Designing a minibinder against a Mut7-C RNase domain

The target is a Mut7-C RNase domain-containing protein from a Thermoproteota archaeon.

Target sequence: MRKLKFLVDAMLGHIARWLRVLGIDAMDYRQCGLDDEALLKCAKRSGRIVLTRDSDLYARARKLGVRAILLSTDDIVGALAELSKELGIPLEIDLSKTRCPMCNTPLKRKRSSEVRGIPDGVKRRFQFVYVCEGCGKVYWTGSHYDRMKETLERVRKRARQL

Starting binder: MTKEEARAKAAKKLEEIGLTPEQTEKIMRLADGIFSPDYEPLIEGDSPEAIKEAAELIKDVARKVGVPEELYEKVIDIILEYKAAL

Predicted starting complex, target first:
Amino acid sequence: MRKLKFLVDAMLGHIARWLRVLGIDAMDYRQCGLDDEALLKCAKRSGRIVLTRDSDLYARARKLGVRAILLSTDDIVGALAELSKELGIPLEIDLSKTRCPMCNTPLKRKRSSEVRGIPDGVKRRFQFVYVCEGCGKVYWTGSHYDRMKETLERVRKRARQL
Amino acid sequence: MTKEEARAKAAKKLEEIGLTPEQTEKIMRLADGIFSPDYEPLIEGDSPEAIKEAAELIKDVARKVGVPEELYEKVIDIILEYKAAL
């Protein structure tokens, strides 16, 4: 089975970040170009599924033999539920597979004591943090992580109703 | 002010500076997505980096939807004002 790889429309950057947190390879216009023609060439060359809400882009993708999903909503809960139903994307965070929400690089787990530039309070609370070696950003499982799990529960509930 | 009121105010300002209704709706849908409570799953708060990236994204999408370049900064300002009202 091929791993799912996406190329996400500029309008859907919020969805791209969620896919990366779920461990899914999701590029966007920053790697491929903002222009629709450049985006479609990039998707075809890389074998990526285009995610969009633009029906014209979707139609052009189909003409070029590029797989595309025309999302019915840009609401995060609805969009992820739709992708779960259509493609079976995972709806639980596996921190060993999580990608940087900003740049798509796989995250590395590191001891917080060995990472510079994070607050001392974070080092005291979290033995491990997650580092993007591509852009240098550091993440940890604070209250934001708990809210993400609550959001994913809403996604799973919505997906069962589809 | 409610989100609905703030959104309507921002949309009106975008149209007043010259965006078409179609351009306005696309910009407002982008803003709704990137300022959703669910948008930044691992990144805490409204860091200066997050705001700067949002501004760059707003500009890139404005260019894609055909907004004249001389309006980019006004579009960014209106949308960041919308964010601050949320």

Nothing here is measured in an assay: all structures and effects on binding are model predictions.

Trial 1. Ser36Tyr + Glu44Trp changes two binder loop residues: Ser36 grazes target Ile76, and Glu44 rests against target His144. The pair is predicted to be strongly damaging. No reliable binding pose emerges, perhaps because one or both aromatic rings lack room.

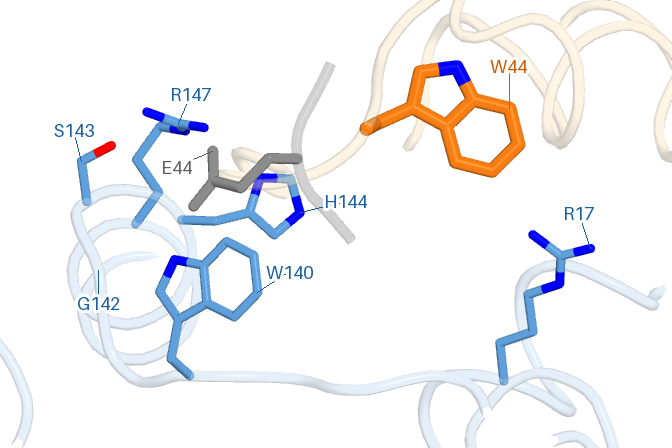
Glu44Trp is overlaid on the earlier pose near target His144 and Arg147, with the old side chain gray, the new orange and target residues blue. Only one of the repeated predictions is pictured each time, with dashes for its possible hydrogen bonds; the text goes by what most predictions agree on, which may be fewer bonds.

Trial 2. Tyr39Arg + Leu42Ser alters binder helix 3. Tyr39 lies against target His14 and Arg17, hydrogen-bonding to the latter, while Leu42 sits among target Val21, Tyr139, Tyr145 and Met148. The prediction is severely damaging, with no dependable pose. Arginine may repel target Arg17, and serine probably leaves a hydrophobic patch unfilled.

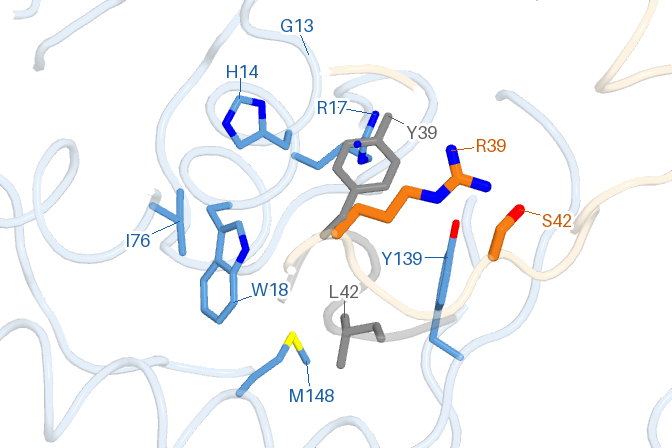
Tyr39Arg + Leu42Ser is shown with target His14, Arg17 and Met148.

Trial 3. Tyr39Phe + Leu42Tyr revisits those contacts, removing a hydroxyl at one position and adding a ring at the other. This too is predicted to be highly damaging. The binder cannot be placed confidently; tyrosine may crowd the leucine site, though neither substitution is tested alone.

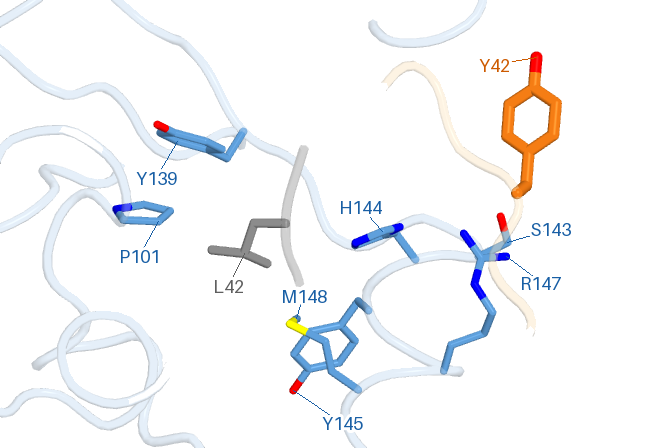
Leu42Tyr is overlaid on the earlier pose near target Tyr139, Tyr145 and Met148.

Trial 4. Gly33Asn + Asp38Glu spans binder helices 2 and 3. Gly33 only brushes target His14. Asp38 touches target Ile76, hydrogen-bonds to Thr151, forms a salt bridge with Arg154 and has a backbone hydrogen bond to Trp18. The pair is predicted to be strongly advantageous and is carried forward. In a shifted pose, Asn33 meets target His14 and hydrogen-bonds to both the side chain and backbone of Asp74. Glu38 loses the hydrogen bond to target Thr151 but keeps its other contacts and now lies along Arg154. Asparagine's amide plausibly supplies an anchor that glycine cannot, and glutamate's longer reach may also help.

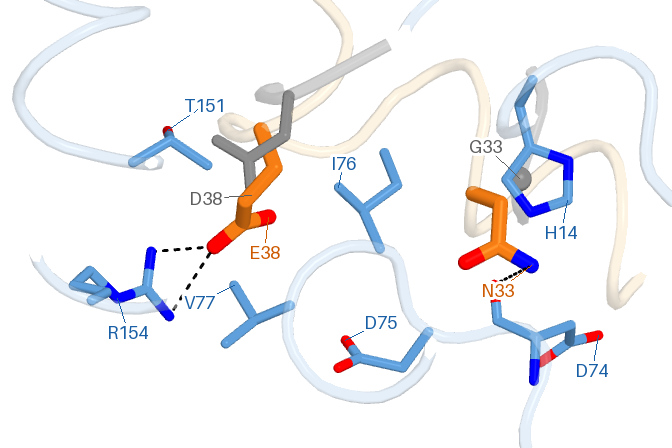
Gly33Asn + Asp38Glu is shown with target His14, Asp74, Thr151 and Arg154.

Trial 5. Glu38Thr + Tyr39Phe + Glu53Met + Asp60Ser alters the partners of target Arg154 and Arg17, along with two acids on binder helix 4. Glu53 touches target Met102 and pairs with Lys137; Asp60 touches target Tyr29 and pairs with Arg30. Against the new best design so far, the set is predicted to be very damaging. No clear pose remains, possibly because three salt-bridging acids disappear together.

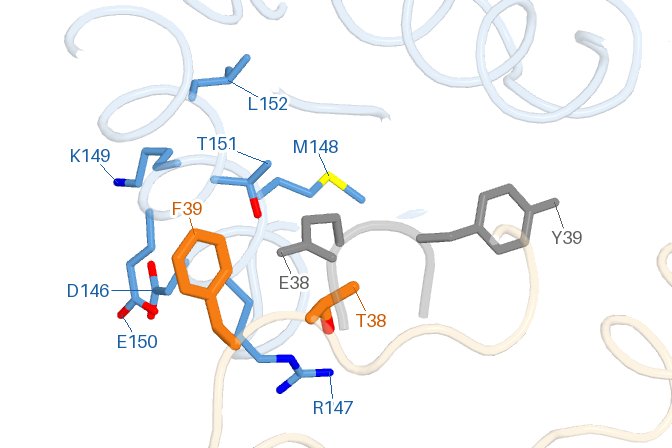
Glu38Thr + Tyr39Phe is overlaid on the earlier pose near target Arg147, Met148 and Thr151.

Trial 6. Glu49Gln + Glu56Gln + Leu57Lys falls within binder helix 4. Glu49 has no lasting contact, Glu56 skims target Arg30, and Leu57 covers target Gly13 and Arg17. A strongly damaging effect is predicted, leaving the pose uncertain. Lysine beside an arginine, with fewer acids nearby, may cause repulsion.

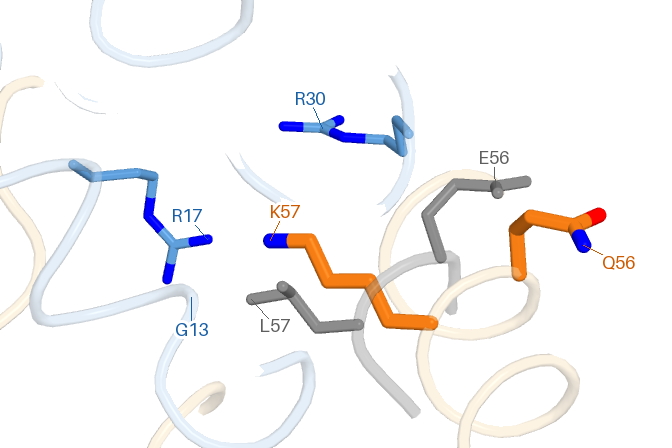
Glu56Gln + Leu57Lys is shown with target Gly13, Arg17 and Arg30.

Trial 7. Glu38Gln + Glu40Leu + Glu53Lys replaces acids paired with target Arg154, Arg147 and Lys137, respectively. Together they are predicted to be severely damaging. No trustworthy pose is found, which suggests that this basic surface needs opposing negative charge.

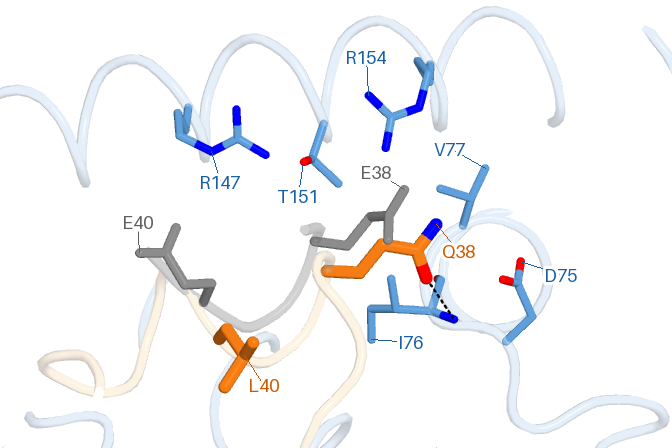
Glu38Gln + Glu40Leu is shown with target Ile76, Arg147 and Arg154.

Trial 8. Asn33Phe + Lys64Leu makes two polar sites hydrophobic. Asn33 hydrogen-bonds to target Asp74, while Lys64 bridges target Asp9 and Asp36 and touches Ala10 and Met11. The predicted result is highly damaging, without a settled pose. Neither new side chain can make those polar bonds, a likely cause.

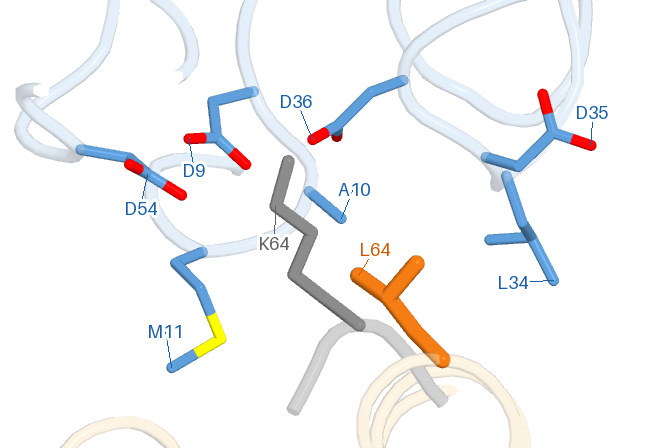
Lys64Leu is shown with target Asp9, Asp36 and Asp54.

Trial 9. Asn33Phe + Glu49Tyr + Arg63Tyr replaces the partner of target Asp74, an acid with no lasting contact, and an arginine that hydrogen-bonds to target Tyr29 and touches Leu34. The combination is predicted to be strongly damaging. Again the pose is unresolved; the shared Asn33Phe is a suspect, but it is never isolated.

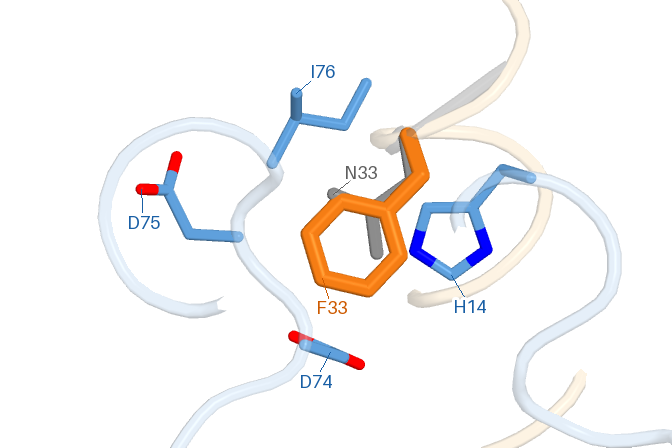
Asn33Phe is overlaid on the earlier pose near target His14 and Asp74.

Trial 10. In Pro41Glu + Glu44Gly + Arg63Val, the outgoing proline contacts target His144, Arg147 and Met148. Glu44 now has no steady partner, and Arg63 meets target Tyr29 and Leu34. The set is predicted to be advantageous, and all three substitutions are kept. Glu41 lies against target Trp18, Arg147 and Met148 and hydrogen-bonds to Thr151, while Gly44 and Val63 make only glancing contacts. The new hydrogen bond may contribute, as may the removal of a positive charge.

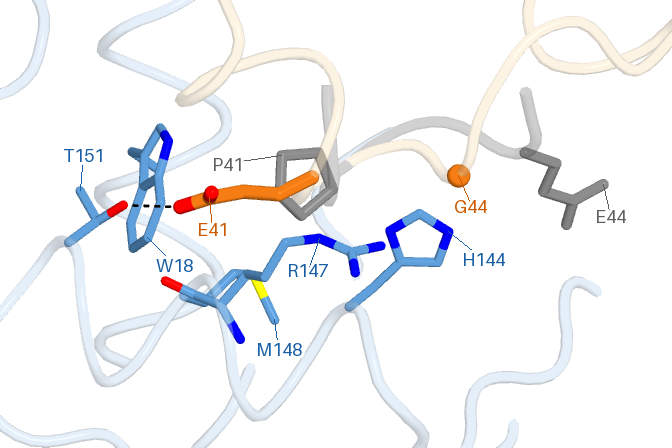
Pro41Glu + Glu44Gly is shown with target Trp18, His144, Arg147 and Thr151.

Trial 11. Glu41Arg + Glu53Lys reverses the charges beside target Arg147 and Lys137. Relative to the updated best design so far, this is predicted to be very damaging. The binder finds no convincing pose, plausibly because like charges now face each other.

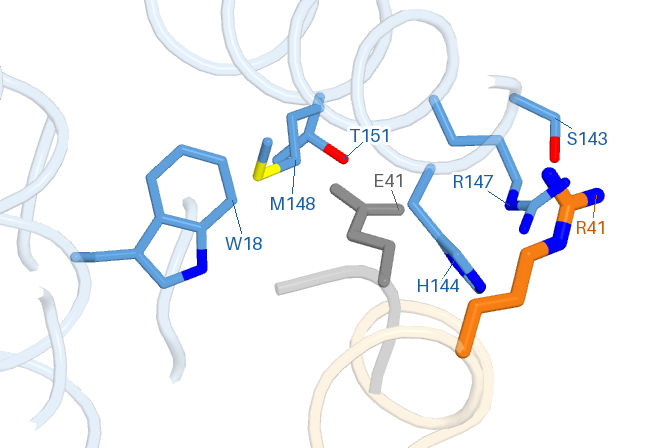
Glu41Arg is overlaid on the earlier pose near target Trp18, Arg147 and Thr151.

Trial 12. Asn33Pro + Ser36Asn + Glu38Asp + Glu41Phe changes residues that meet target Asp74, Ile76 (lightly), Arg154 and Thr151, respectively. The prediction is severely damaging, and no pose is reliable. Proline lacks asparagine's hydrogen-bond donors and may distort helix 2, although the other substitutions could share the blame.

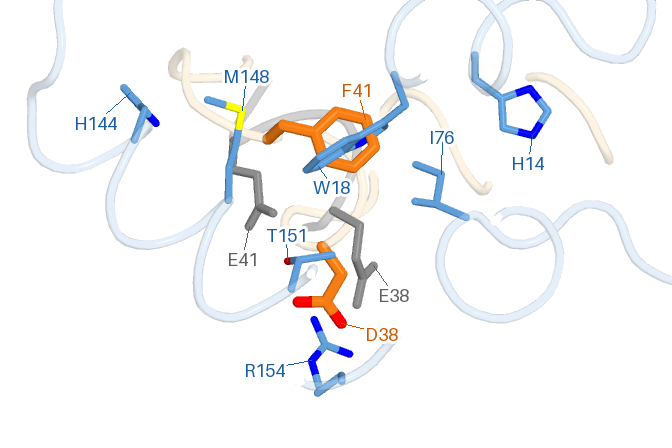
Glu38Asp + Glu41Phe is overlaid on the earlier pose near target Trp18, Thr151 and Arg154.

Trial 13. Glu56Gln + Ile76Val + Lys83Arg neutralizes an acid now paired with target Arg17 and changes two binder helix 5 residues without lasting target contacts. It is predicted to be tolerated, with essentially no change, and is not kept. Gln56 only grazes target Arg30, while binder Glu53 switches from target Lys137 to Arg17, which may compensate.

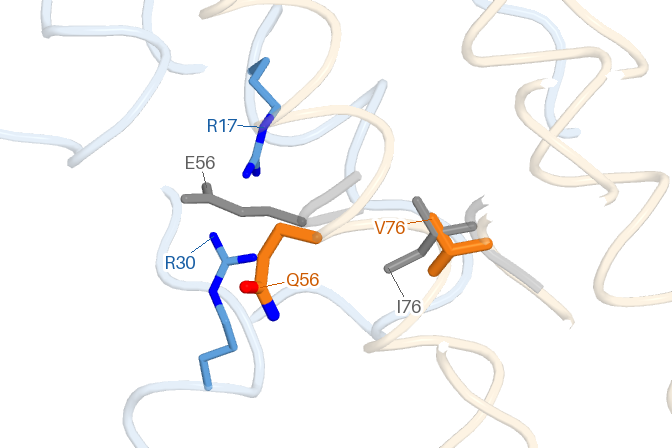
Binder Glu56Gln + Ile76Val is shown with target Arg17 and Arg30.

Trial 14. Lys26Ile + Tyr39Asn + Glu40Asn + Asp60Trp spans three binder helices. Lys26 touches target Met11; Tyr39 covers target His14, Arg17 and Ile76; Glu40 brushes target His144; and Asp60 bonds with target Tyr29 and Arg30. The predicted effect is strongly damaging. Trp60 spreads over target Ala10, Tyr29, Arg30 and Leu34 but loses the polar bonds. Asn39 retains only target His14, and binder Glu41 loses target Trp18 and Met148. Tryptophan's extra packing apparently cannot offset these losses.

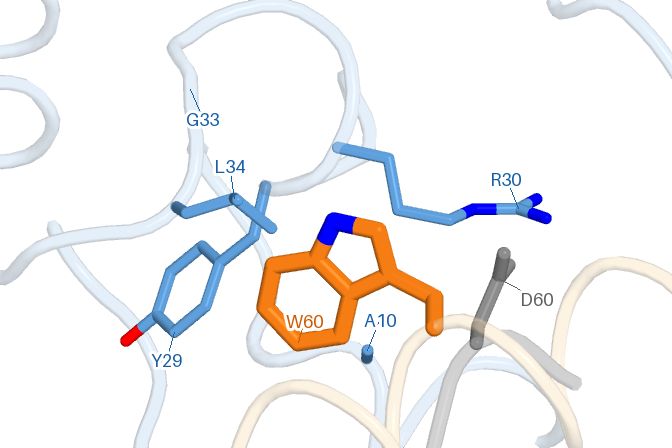
Asp60Trp is shown with target Ala10, Tyr29, Arg30 and Leu34.

Trial 15. Glu41Phe + Lys64Leu replaces the hydrogen-bond partner of target Thr151 and the salt-bridge partner of target Asp9 and Asp36. The pair is predicted to be highly damaging. Phe41 preserves the packing and trades the Thr151 bond for a backbone hydrogen bond to target His144, whereas Leu64 scarcely reaches the target. The lost salt bridges are a plausible cause, consistent with trial 8, though Phe41 may also contribute.

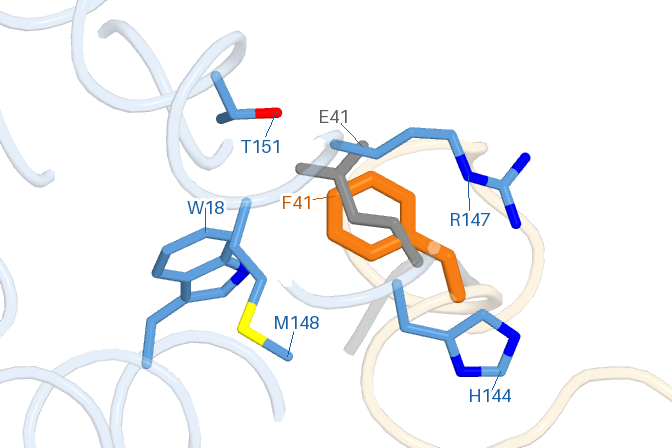
Glu41Phe is shown with target Trp18, His144, Arg147 and Met148.

Trial 16. Tyr39Phe + Glu56Gln + Val61Ala + Ile76Val removes a hydroxyl and a carboxylate that both bond to target Arg17, trims a valine touching target Met11, and shortens a binder residue with no steady contact. The set is predicted to be advantageous and is kept. Phe39 still covers target His14, Arg17 and Ile76, and Ala61 still meets target Met11. Binder Leu30, Leu42 and Ile43 gain contacts with target Met11, Pro101 and Met102, respectively, suggesting a closer hydrophobic fit. Since the set containing Glu56Gln and Ile76Val is neutral in trial 13, Phe39 or Ala61 is the likelier contributor. The losses in trials 3 and 5 probably stem from the substitutions accompanying Tyr39Phe.

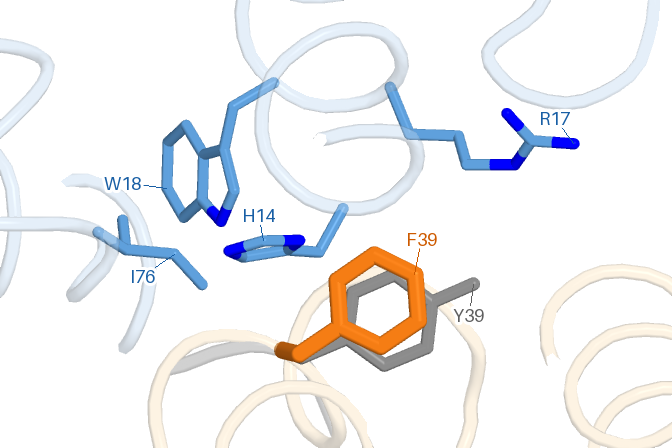
Tyr39Phe is shown with target His14, Arg17, Trp18 and Ile76.

The best design overall comes from trial 16 and carries Gly33Asn + Asp38Glu + Tyr39Phe + Pro41Glu + Glu44Gly + Glu56Gln + Val61Ala + Arg63Val + Ile76Val. Together these are predicted to be strongly advantageous over the start, with a confidently modelled interface.

Final binder: MTKEEARAKAAKKLEEIGLTPEQTEKIMRLADNIFSPEFEELIGGDSPEAIKEAAQLIKDAAVKVGVPEELYEKVVDIILEYKAAL

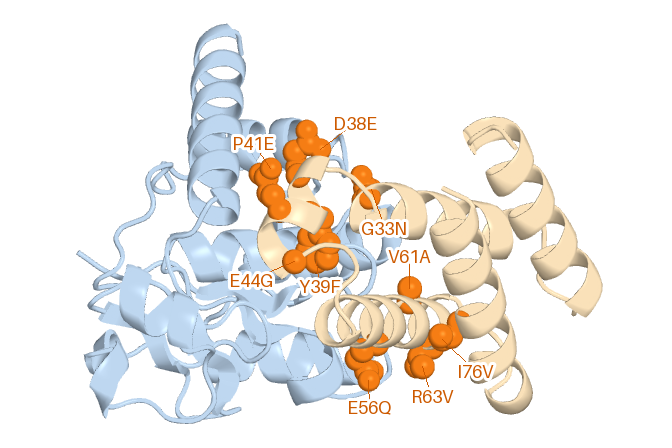
The whole final complex shows the target in pale blue and the binder in pale orange, with side chains that differ from the start as orange spheres.

For this target, the predictions favor hydrophobic contacts surrounded by matched polar groups, although no substitution is tested alone. They favor an aromatic ring at binder position 39 against target His14, Arg17 and Ile76, with the hydroxyl dispensable. Leucine suits position 42, beside target Trp18, Val21 and Met148, and position 57, over target Gly13. Modest aliphatic side chains at 30, 61 and 65 cover target Met11.

Around these, the favored binder offers Asn33 to target Asp74, Glu38 to target Arg154, Glu41 to target Thr151, Glu53 to target Arg17 and Asp60 to target Arg30. Its Lys64 faces the target's acidic cluster of Asp9, Asp36 and Asp54. The predictions disfavor combinations that put positive charge at binder positions 39, 41, 53 or 57, strip several interface acids, place serine or tyrosine at 42, or exchange the polar anchors at 33, 41, 60 and 64 for hydrophobic side chains.